# Tuning a minibinder against a Paenibacillus ATP-grasp protein

The target is an ATP-grasp domain-containing protein from Paenibacillus.

Target sequence: MAVPARSNKWSKYKFMRNAAGLVPHLPATSPMSERSFREMSERYGRVVVKPVGGMQGQGIFHVSCLPDGRYEVQHENRKIKLAGRRETYAFLRKQIGSQGYIVQQSIDRATVGERAFDLRIIVQRKKNSRRWVVTGRVAKVVGSGYFVSNTSRKGQLLLLDEALGRSSLHRLSRKALQERIDGVALACAKTLTEHFPRQVIYGIDIGLDKRGNAWIFEGNLYPALSHFVKLKDKTMYRRIKAYGEGQ

Starting binder sequence: MSEEKKRVVYTKIAYVEINPAGGPKTEEYGLSTEVPADMPEEEARKRLAVDAAGQRAKAEREIAEAKAEAAKAGNRFYVIEDDKLESVPLN

Predicted structure:
């Protein structure tokens, strides 16, 4: 069954790839096949294998080429080492079956302590306006031993400023990083809205690499606000809700 | 030229380390080779044992190192050999 464009990671990536201003912020991405897995893993050394239409965090495999020629596949908090690329692809095919997947360049993300983090940026506009604004920012720090931030078991939520200050990027200007993040999120929303003209909210998933460059992992048309509800300071949650009222 | 149809066969060896403070850690090692697609399972197991001997030796060394580190930490440590032969066709 085909995954509708609104939920289809590959369709949305193709939309974003056609916007010149977004291209520097897009990890290389291809539909999963033996050829694309080989080419991408050889070129980038580390790739993420994820479902075209899956929920955030589910069914995601992180694959690393190790210095000794082995491959390591991580799913949730479990790792397996495999002797070579063909064996690794065979293993992955067994895990994913015939389901549609993409293979994507793995971004070596900034960390808080030893734990990577992703950003959820909420962008909104008023009905009939072309002006998008950032209404919420949260950092999602992965749980110990996990690659993805979508598990609630051991993950941590931080305000963006706090995450940046405690992170491997603490020596960079926090204001400059926030402006970069916001700019990328706003550009992403504008681009996606060319294809989804009735949207008034997106949740943009962004990572920062070790040098502070921003990378777009996904633009979500139906963002859950649960992370903002869980923050001790409810200011962003109330702002997001108030901005949407009266639509 | 027609190519012989092949499959990947593999088994796994693993360890589980239990840190009372941090919960269990599982590390797995795939032991694998390519065989003709129509090779019977018993023959494929023999071929795997030969072809993956180096892979097994490397996994066993890493497991022994992990076991020693677990002992220093006072963590419980279990080795699991999953002898189920898995098979995946190749194109």
């Amino acid at each position: 069954m085909a995954v509708p464009a609104r939920s289809n990671k590959w369709s949305k990536y193709k939309f974003m790839r056609n916007a010149a201003g977004l291209v520097p912020h897009l990890p290389a991405t291809s539909p999963m096949s033996e050829r694309s897995f080989r080419e991408m893993s050889e070129r980038y050394g580390r790739v993420v294998v994820k479902p075209v239409g899956g929920m955030q965090g589910q069914g995601i495999f992180h694959v690393s080429c190790l210095p000794d020629g082995r491959y390591e596949v991580q799913h949730e908090n479990r790792k397996i080492k495999l002797a070579g690329r063909r064996e690794t692809y065979a293993f992955l095919r067994k895990q994913i079956g015939s389901q549609g997947y993409i293979v994507q360049q793995s971004i070596d993300r900034a960390t808080v302590g030893e734990r990577a983090f992703d950003l959820r940026i909420i962008v909104q506009r008023k009905k009939n306006s072309r002006r998008w604004v950032v209404t919420g920012r949260v950092a999602k720090v992965v749980g110990s031993g996990y690659f993805v931030s979508n598990t609630s078991r051991k993950g941590q939520l931080l305000l963006l400023d706090e995450a940046l200050g405690r992170s491997s990027l603490h020596r960079l200007s926090r204001k400059a990083l926030q402006e970069r993040i916001d700019g990328v999120a706003l550009a992403c929303a504008k681009t996606l809205t060319e294809h989804f003209p009735r949207q008034v909210i997106y949740g943009i998933d962004i990572g920062l690499d070790k040098r502070g460059n921003a990378w777009i992992f996904e633009g979500n048309l139906y963002p859950a606000l649960s992370h903002f509800v869980k923050l001790k300071d409810k200011t962003m949650y109330r702002r997001i809700k108030a901005y949407g009222e009266g639509q | 030229m027609s190519e012989e149809k092949k499959r990947v066969v593999y088994t796994k060896i693993a360890y589980v380390e239990i840190n009372p403070a941090g919960g269990p850690k599982t590390e797995e090692y795939g032991l694998s080779t390519e065989v003709p697609a129509d090779m019977p399972e018993e023959e494929a197991r023999k071929r795997l044992a030969v072809d993956a001997a180096g892979q097994r030796a490397k996994a066993e060394r890493e497991i022994a190192e992990a076991k020693a580190e677990a002992a220093k930490a006072g963590n419980r440590f279990y080795v699991i050999e999953d002898d189920k032969l898995e098979s995946v066709p190749l194109n």

All structures and outcomes here come from computation, so better and worse describe predictions, not measured affinities.

## Step 1: K25T+G30R

What happens when the binder's second strand takes threonine at 25 and arginine at 30?

Computed binding goes down sharply, and the starting design stays. Binder Lys25 has no lasting target contact, while Gly30 hydrogen-bonds backbone to backbone with target Lys81. The variant cannot be placed reliably on the target, so its contacts offer no explanation.

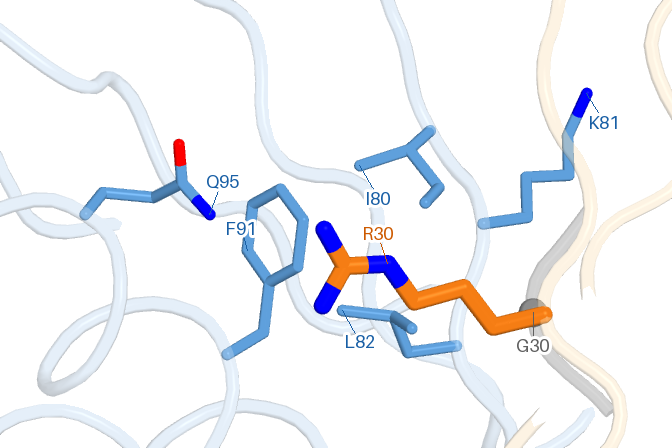
G30R is overlaid on the earlier pose, with the old residue gray, the new one orange and target Ile80, Lys81, Leu82 and Phe91 blue. Here and below, any dashes link polar atoms that lie close in one sampled model; the description keeps to bonds found in a majority of the models.

## Step 2: V8L+Q55M

How do leucine in the binder's first strand and methionine in its first helix fare?

The pair is predicted to be very damaging and is dropped. Binder Val8 rests against Glu87 and Ala90 on a target helix, and binder Gln55 against Ala83 in a target loop. Either replacement might fit poorly, but no dependable pose emerges to show it.

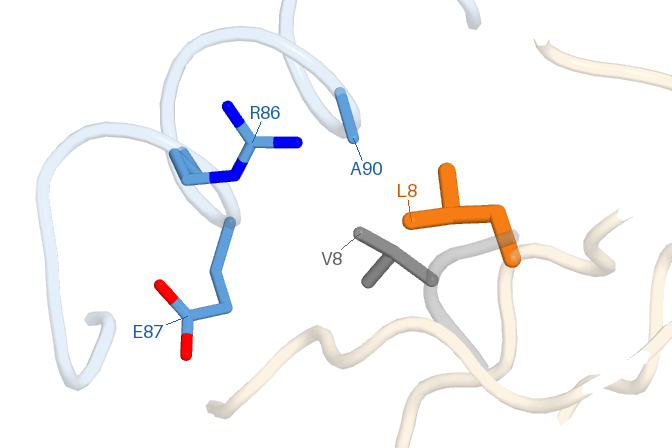
V8L is laid onto the earlier pose beside target Arg86, Glu87 and Ala90.

## Step 3: T26I+K58R

What follows from isoleucine in the binder's second strand and arginine in its first helix?

This variant is predicted to bind better and becomes the best design so far. Binder Thr26 only grazes target Arg78 and Lys79, whereas Ile26 packs against Arg78, plausibly using the hydrocarbon part of that side chain. Binder Arg58, like the lysine before it, forms a salt bridge with target Asp68 and lies against the similarly charged Arg70. The new packing may explain the gain, though neither mutation is tested alone.

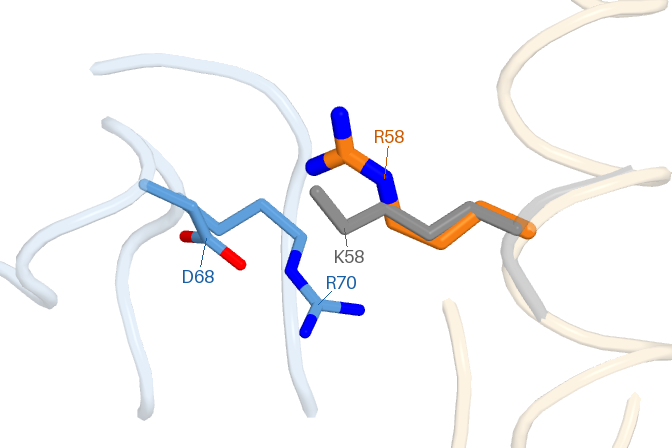
K58R is shown with target Asp68 and Arg70.

## Step 4: Y10D+R58L

What if the binder's first strand trades a ring for an acid, and helix position 58 becomes leucine?

The mutations are predicted to diminish binding greatly and are discarded. Binder Tyr10 lies against target Phe91, a nonpolar neighbour ill suited to aspartate, and leucine cannot reproduce Arg58's salt bridge to target Asp68. Both changes could matter, but the variant has no trustworthy pose.

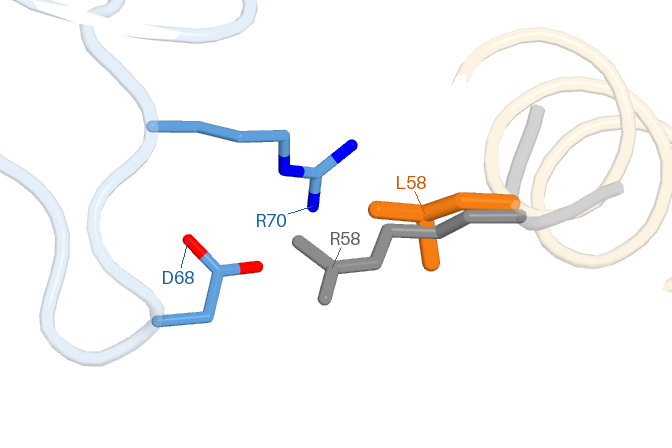
R58L appears beside target Asp68 and Arg70.

## Step 5: G30F+S32G

How does the binder's second strand respond to gaining a ring at 30 and losing a side chain at 32?

Computed binding falls steeply, so neither mutation is kept. Binder Gly30 pairs with the backbone of target Lys81, and binder Ser32 touches target Glu87. Phenylalanine may fit awkwardly, or the new glycine may loosen the strand; without a reliable pose, both are guesses.

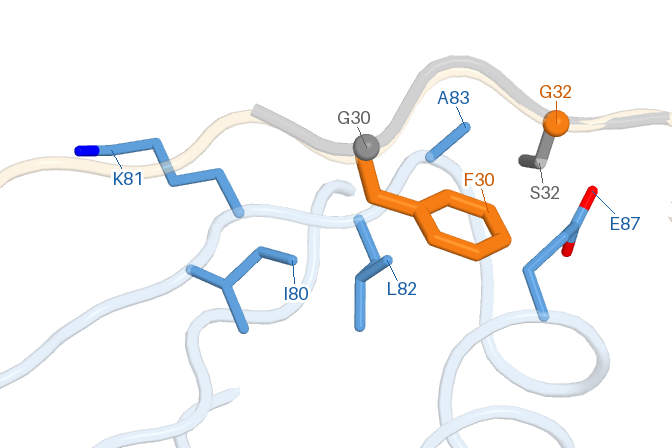
G30F+S32G is superimposed on the earlier pose near target Ile80, Lys81, Leu82, Ala83 and Glu87.

## Step 6: E27T+G30P

What do threonine and proline do in the binder's second strand?

Together they are predicted to be very harmful and are set aside. Binder Glu27 forms a salt bridge with target Lys81, whose backbone pairs with binder Gly30. No convincing complex emerges. Proline is a reasonable suspect, since it lacks the amide hydrogen used in strand pairing.

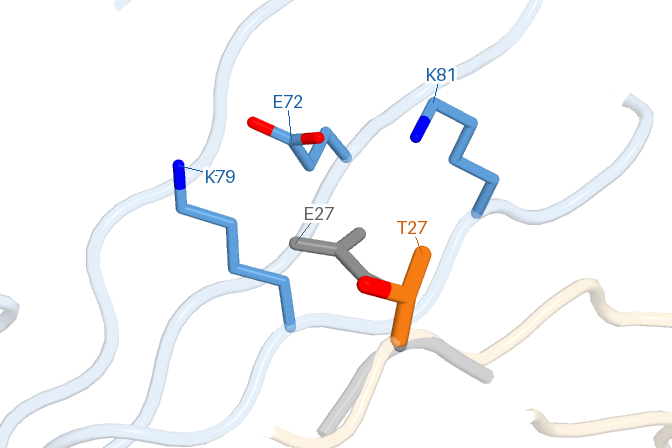
E27T is placed on the earlier pose among target Glu72, Lys79 and Lys81.

## Step 7: E27D+V88K

How does the binder fare with a shorter acid at 27 and lysine in its fourth strand?

It is predicted to bind far worse, and the step 3 design stands. Binder Glu27 reaches target Lys79 and Lys81, while binder Val88 sits against target Ala90 and Lys94. Lysine at 88 might repel that target lysine, though the variant's placement is too uncertain to tell.

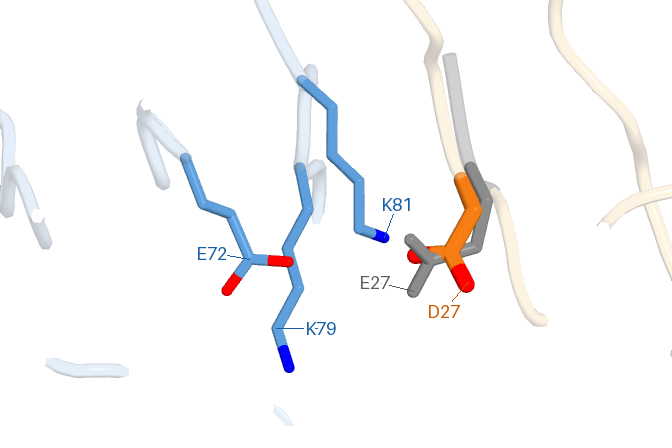
E27D is overlaid on the earlier pose with target Glu72, Lys79 and Lys81.

## Step 8: V8I+E27T

What comes of pairing isoleucine at binder position 8 with threonine at 27?

Computed binding goes up, and both mutations join the best design so far. Binder Ile8 keeps valine's branching near the backbone and its contacts with target Glu87 and Ala90. Thr27 gives up the salt bridge to target Lys81 and only brushes Lys79, but it also removes a negative charge near target Glu72.

Elsewhere, binder Ile26 gains a backbone hydrogen bond with target Asn77, binder Glu62 picks up a salt bridge to Lys81, and binder Ser32 loses its packing on Glu87. The gain may reflect this wider rearrangement. Since E27T is accommodated here, proline looks the likelier cause in step 6.

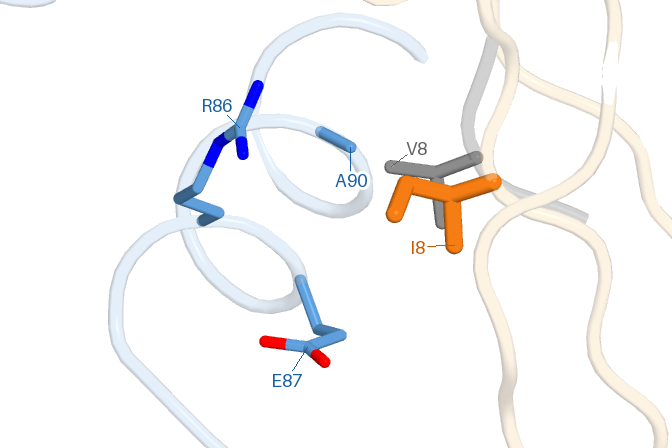
V8I is shown against target Arg86, Glu87 and Ala90.

## Step 9: E28D+E62Q

What happens when one binder glutamate is shortened and another neutralized?

The combination is predicted to be severely damaging and is not retained. Binder Glu28, in the second strand, forms a salt bridge with target Arg78, rests on Ile80 and pairs with the backbones of Lys79 and Lys81. Glu62, on the binder's helix, bridges to target Arg70 and Lys81. Lost reach or charge could disrupt these bridges, although no firm pose confirms it.

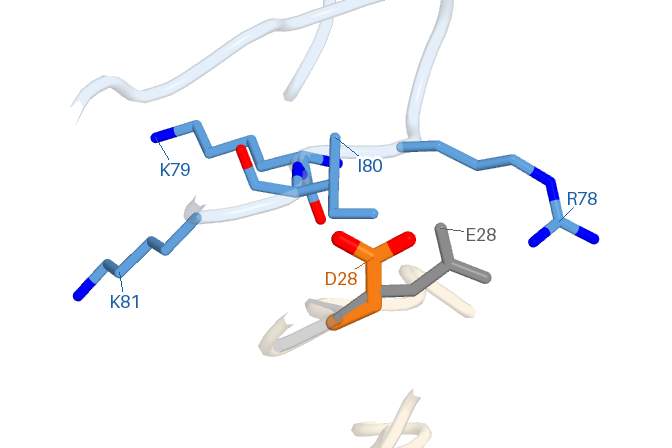
E28D is laid onto the earlier pose along target Arg78, Lys79, Ile80 and Lys81.

## Step 10: K12Y+E28N

How do tyrosine in the binder's first strand and an amide at 28 affect the design?

Predicted binding drops a long way, and both are rejected. Binder Tyr12 contacts target Ile80 just as lysine does. Asn28 keeps the backbone pairing and Ile80 contact and adds a hydrogen bond to the backbone of target Lys79, but loses the Arg78 salt bridge. That suggests the charge matters, though Tyr12 may contribute, and binder Glu86 also stops packing against target Lys94.

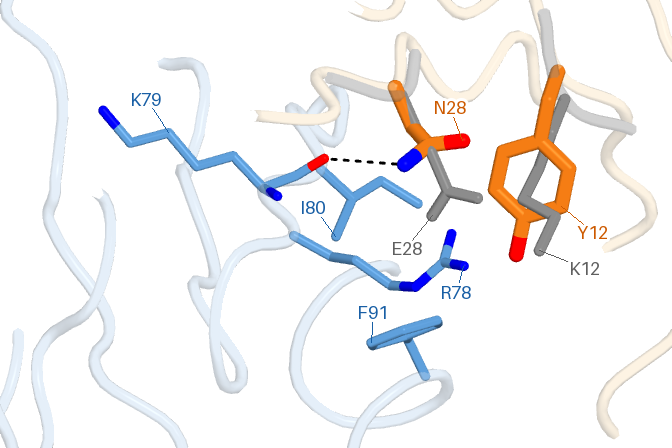
K12Y+E28N appears with target Arg78, Lys79, Ile80 and Phe91.

## Step 11: I8Y+K12E

What results from a ring and a charge reversal in the binder's first strand?

These mutations are predicted to diminish binding heavily, leaving the step 8 design in place. Tyrosine may be too bulky where binder Ile8 meets target Glu87 and Ala90, and glutamate may cover target Ile80 less well than binder Lys12. The variant lacks a credible pose to check either idea.

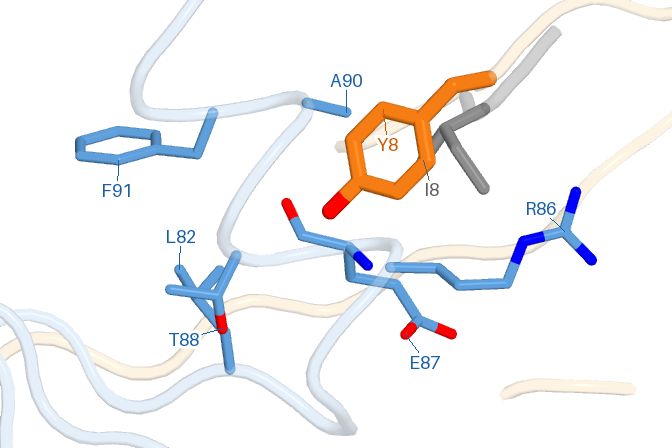
I8Y is superimposed on the earlier pose near target Arg86, Glu87, Ala90 and Phe91.

## Step 12: Y10F+R58E

What if binder position 10 loses its hydroxyl and position 58 reverses its charge?

The variant is predicted to bind worse and is dropped. Binder Phe10 preserves the contact with target Phe91. Glu58 exchanges arginine's salt bridge to target Asp68 for one to Arg70, sits near the like charge of Asp68, and no longer packs against either. The lost packing may be the cost, though Y10F cannot be cleared.

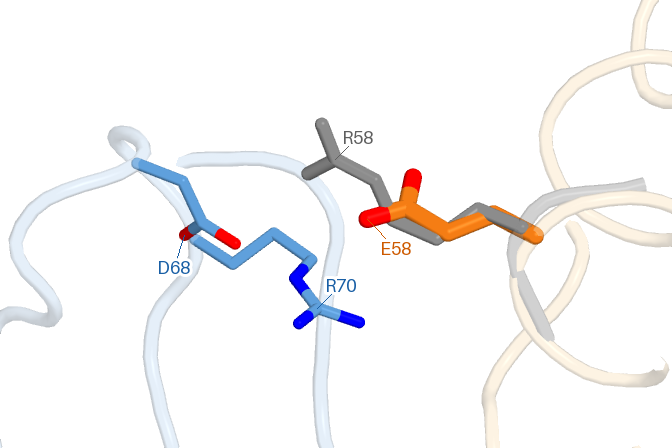
R58E is shown with target Asp68 and Arg70.

## Step 13: E28P+S32A

How do proline at 28 and alanine at 32 suit the binder's second strand?

Computed binding goes far down, and neither is carried forward. Binder Ser32 only skims target Ala83 and Glu87, so suspicion falls on proline. It would remove Glu28's bridge to target Arg78 and could disturb pairing with Lys79 and Lys81, but the complex is not modelled reliably.

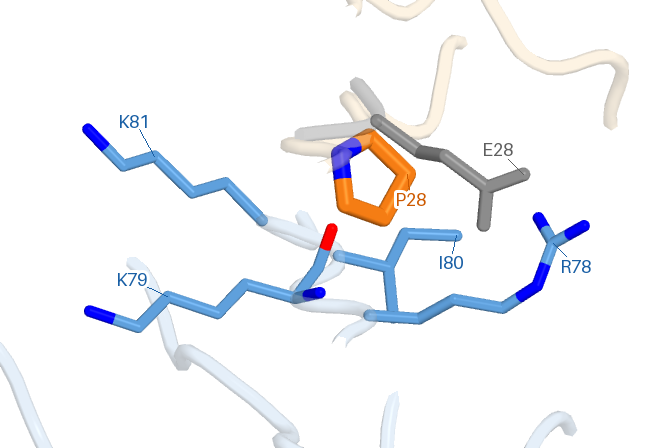
E28P is placed on the earlier pose beside target Arg78, Lys79, Ile80 and Lys81.

## Step 14: P24E+T27I

What do glutamate at 24 and isoleucine at 27 bring to the same strand?

They are predicted to be strongly harmful and are discarded. Binder Pro24 makes a backbone hydrogen bond to Asn77 in a target loop, which Glu24 hardly reaches, and binder Ile26 loses its own bond to Asn77. Ile27, like threonine, makes only glancing contact. Proline's rigidity may hold this stretch in position.

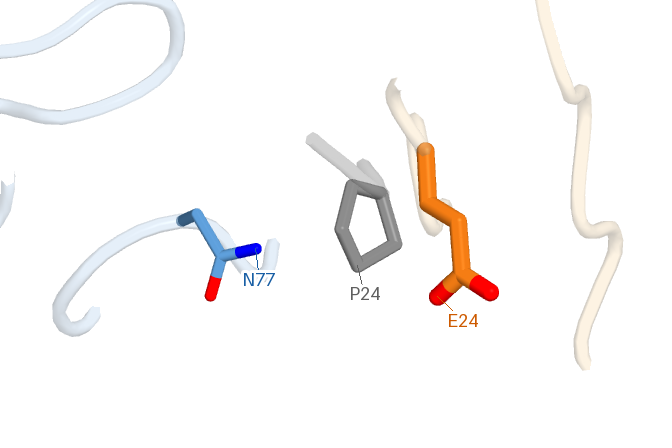
P24E appears next to target Asn77.

## Step 15: Y29F+G30D

How does the binder fare with phenylalanine and aspartate side by side in its second strand?

It is predicted to bind much worse, so the step 8 design remains. Binder Tyr29 leans on target Lys81, and Gly30 pairs with that residue's backbone. Aspartate might put a charge close to the nonpolar target Ile80 and Phe91, an inference with no secure pose behind it.

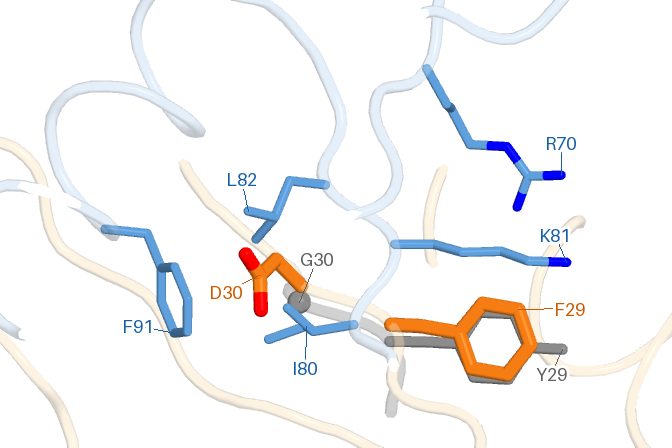
Y29F+G30D is overlaid on the earlier pose with target Arg70, Ile80, Lys81 and Phe91.

## Step 16: G23E+G30R

What happens when two glycines in the binder's second strand take charged side chains?

The pair is predicted to boost binding and enters the best design so far. Binder Gly23 scarcely meets target Lys154, whereas Glu23 forms a salt bridge with Arg115 in a target loop. Arg30 keeps the backbone pairing with target Lys81 and adds packing against Ile80 and Phe91, plausibly because its long stem covers them while holding the charge farther out. Binder Ser32 gains a hydrogen bond to target Glu87, while binder Lys12 and Glu86 let go of target Ile80 and Lys94, respectively.

G30R also appears in step 1, with the opposite outcome. Its partner mutation or the intervening changes could account for the difference.

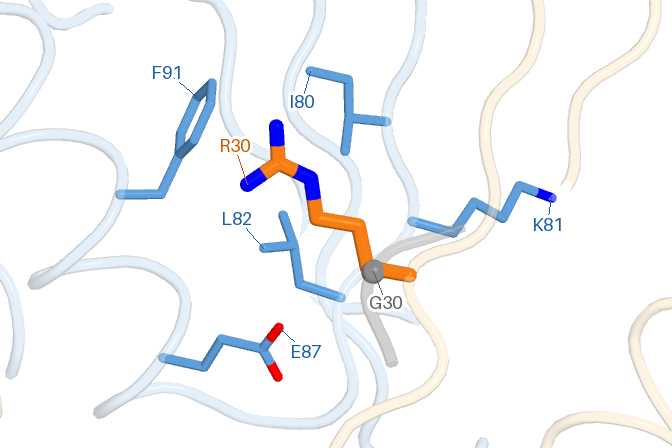
G30R is shown among target Ile80, Lys81, Leu82, Glu87 and Phe91.

## Step 17: T27K+E34D

What follows from lysine at 27 and a shorter acid at 34 in that strand?

Computed binding goes down markedly, and both are rejected. Binder Thr27 lightly touches target Lys79 and Lys81, which could repel another lysine. Aspartate might also fall short of binder Glu34's salt bridge with target Arg86. An uncertain pose leaves the cause open.

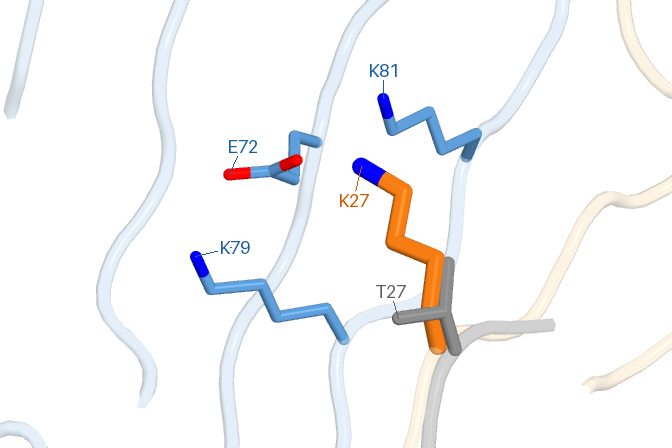
T27K is laid onto the earlier pose near target Glu72, Lys79 and Lys81.

## V8I+G23E+T26I+E27T+G30R+K58R

The best design overall combines steps 3, 8 and 16. It is predicted to bind far better than the start, and its interface is modelled with confidence.

Final binder sequence: MSEEKKRIVYTKIAYVEINPAGEPKITEYRLSTEVPADMPEEEARKRLAVDAAGQRARAEREIAEAKAEAAKAGNRFYVIEDDKLESVPLN

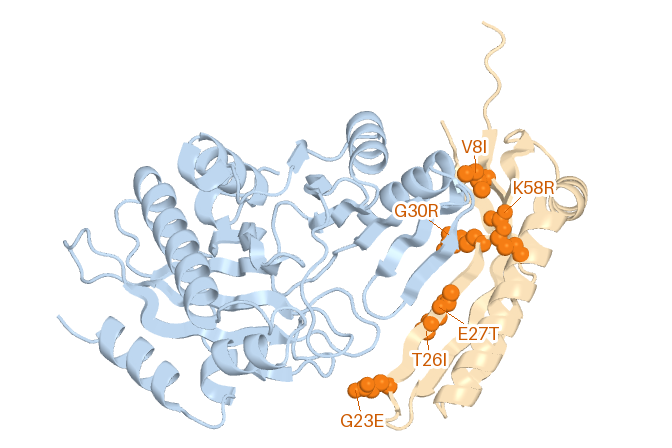
The whole final complex shows the target in pale blue and the binder in pale orange, with side chains that differ from the start as orange spheres.

## What this target wants from a binder

The predictions favor a binder strand that pairs with the target from Asn77 to Lys81, through the backbones of positions 24, 26, 28 and 30. Along it, they favor proline at 24, a nonpolar side chain at 26 and glutamate at 28, the latter two meeting target Arg78. Binder Tyr29 rests on target Lys81, a long arginine at 30 covers target Ile80 and Phe91, and a small, neutral threonine suffices at 27.

Around this strand, the favored design matches charges: binder Glu23 with target Arg115, Glu34 with target Arg86, Arg58 with target Asp68, and Glu62 with target Arg70 and Lys81. The binder's branched Ile8 and Val88 meet the target helix at Glu87 and Ala90, and binder Ser32 hydrogen-bonds to Glu87.

The predictions disfavor variants with proline at 28 or 30, other replacements of Glu28, aspartate or phenylalanine at 30, leucine or tyrosine at 8, no positive charge at 58, or new lysines beside target lysines. Every mutation is tested with a partner, so each of these preferences remains an inference.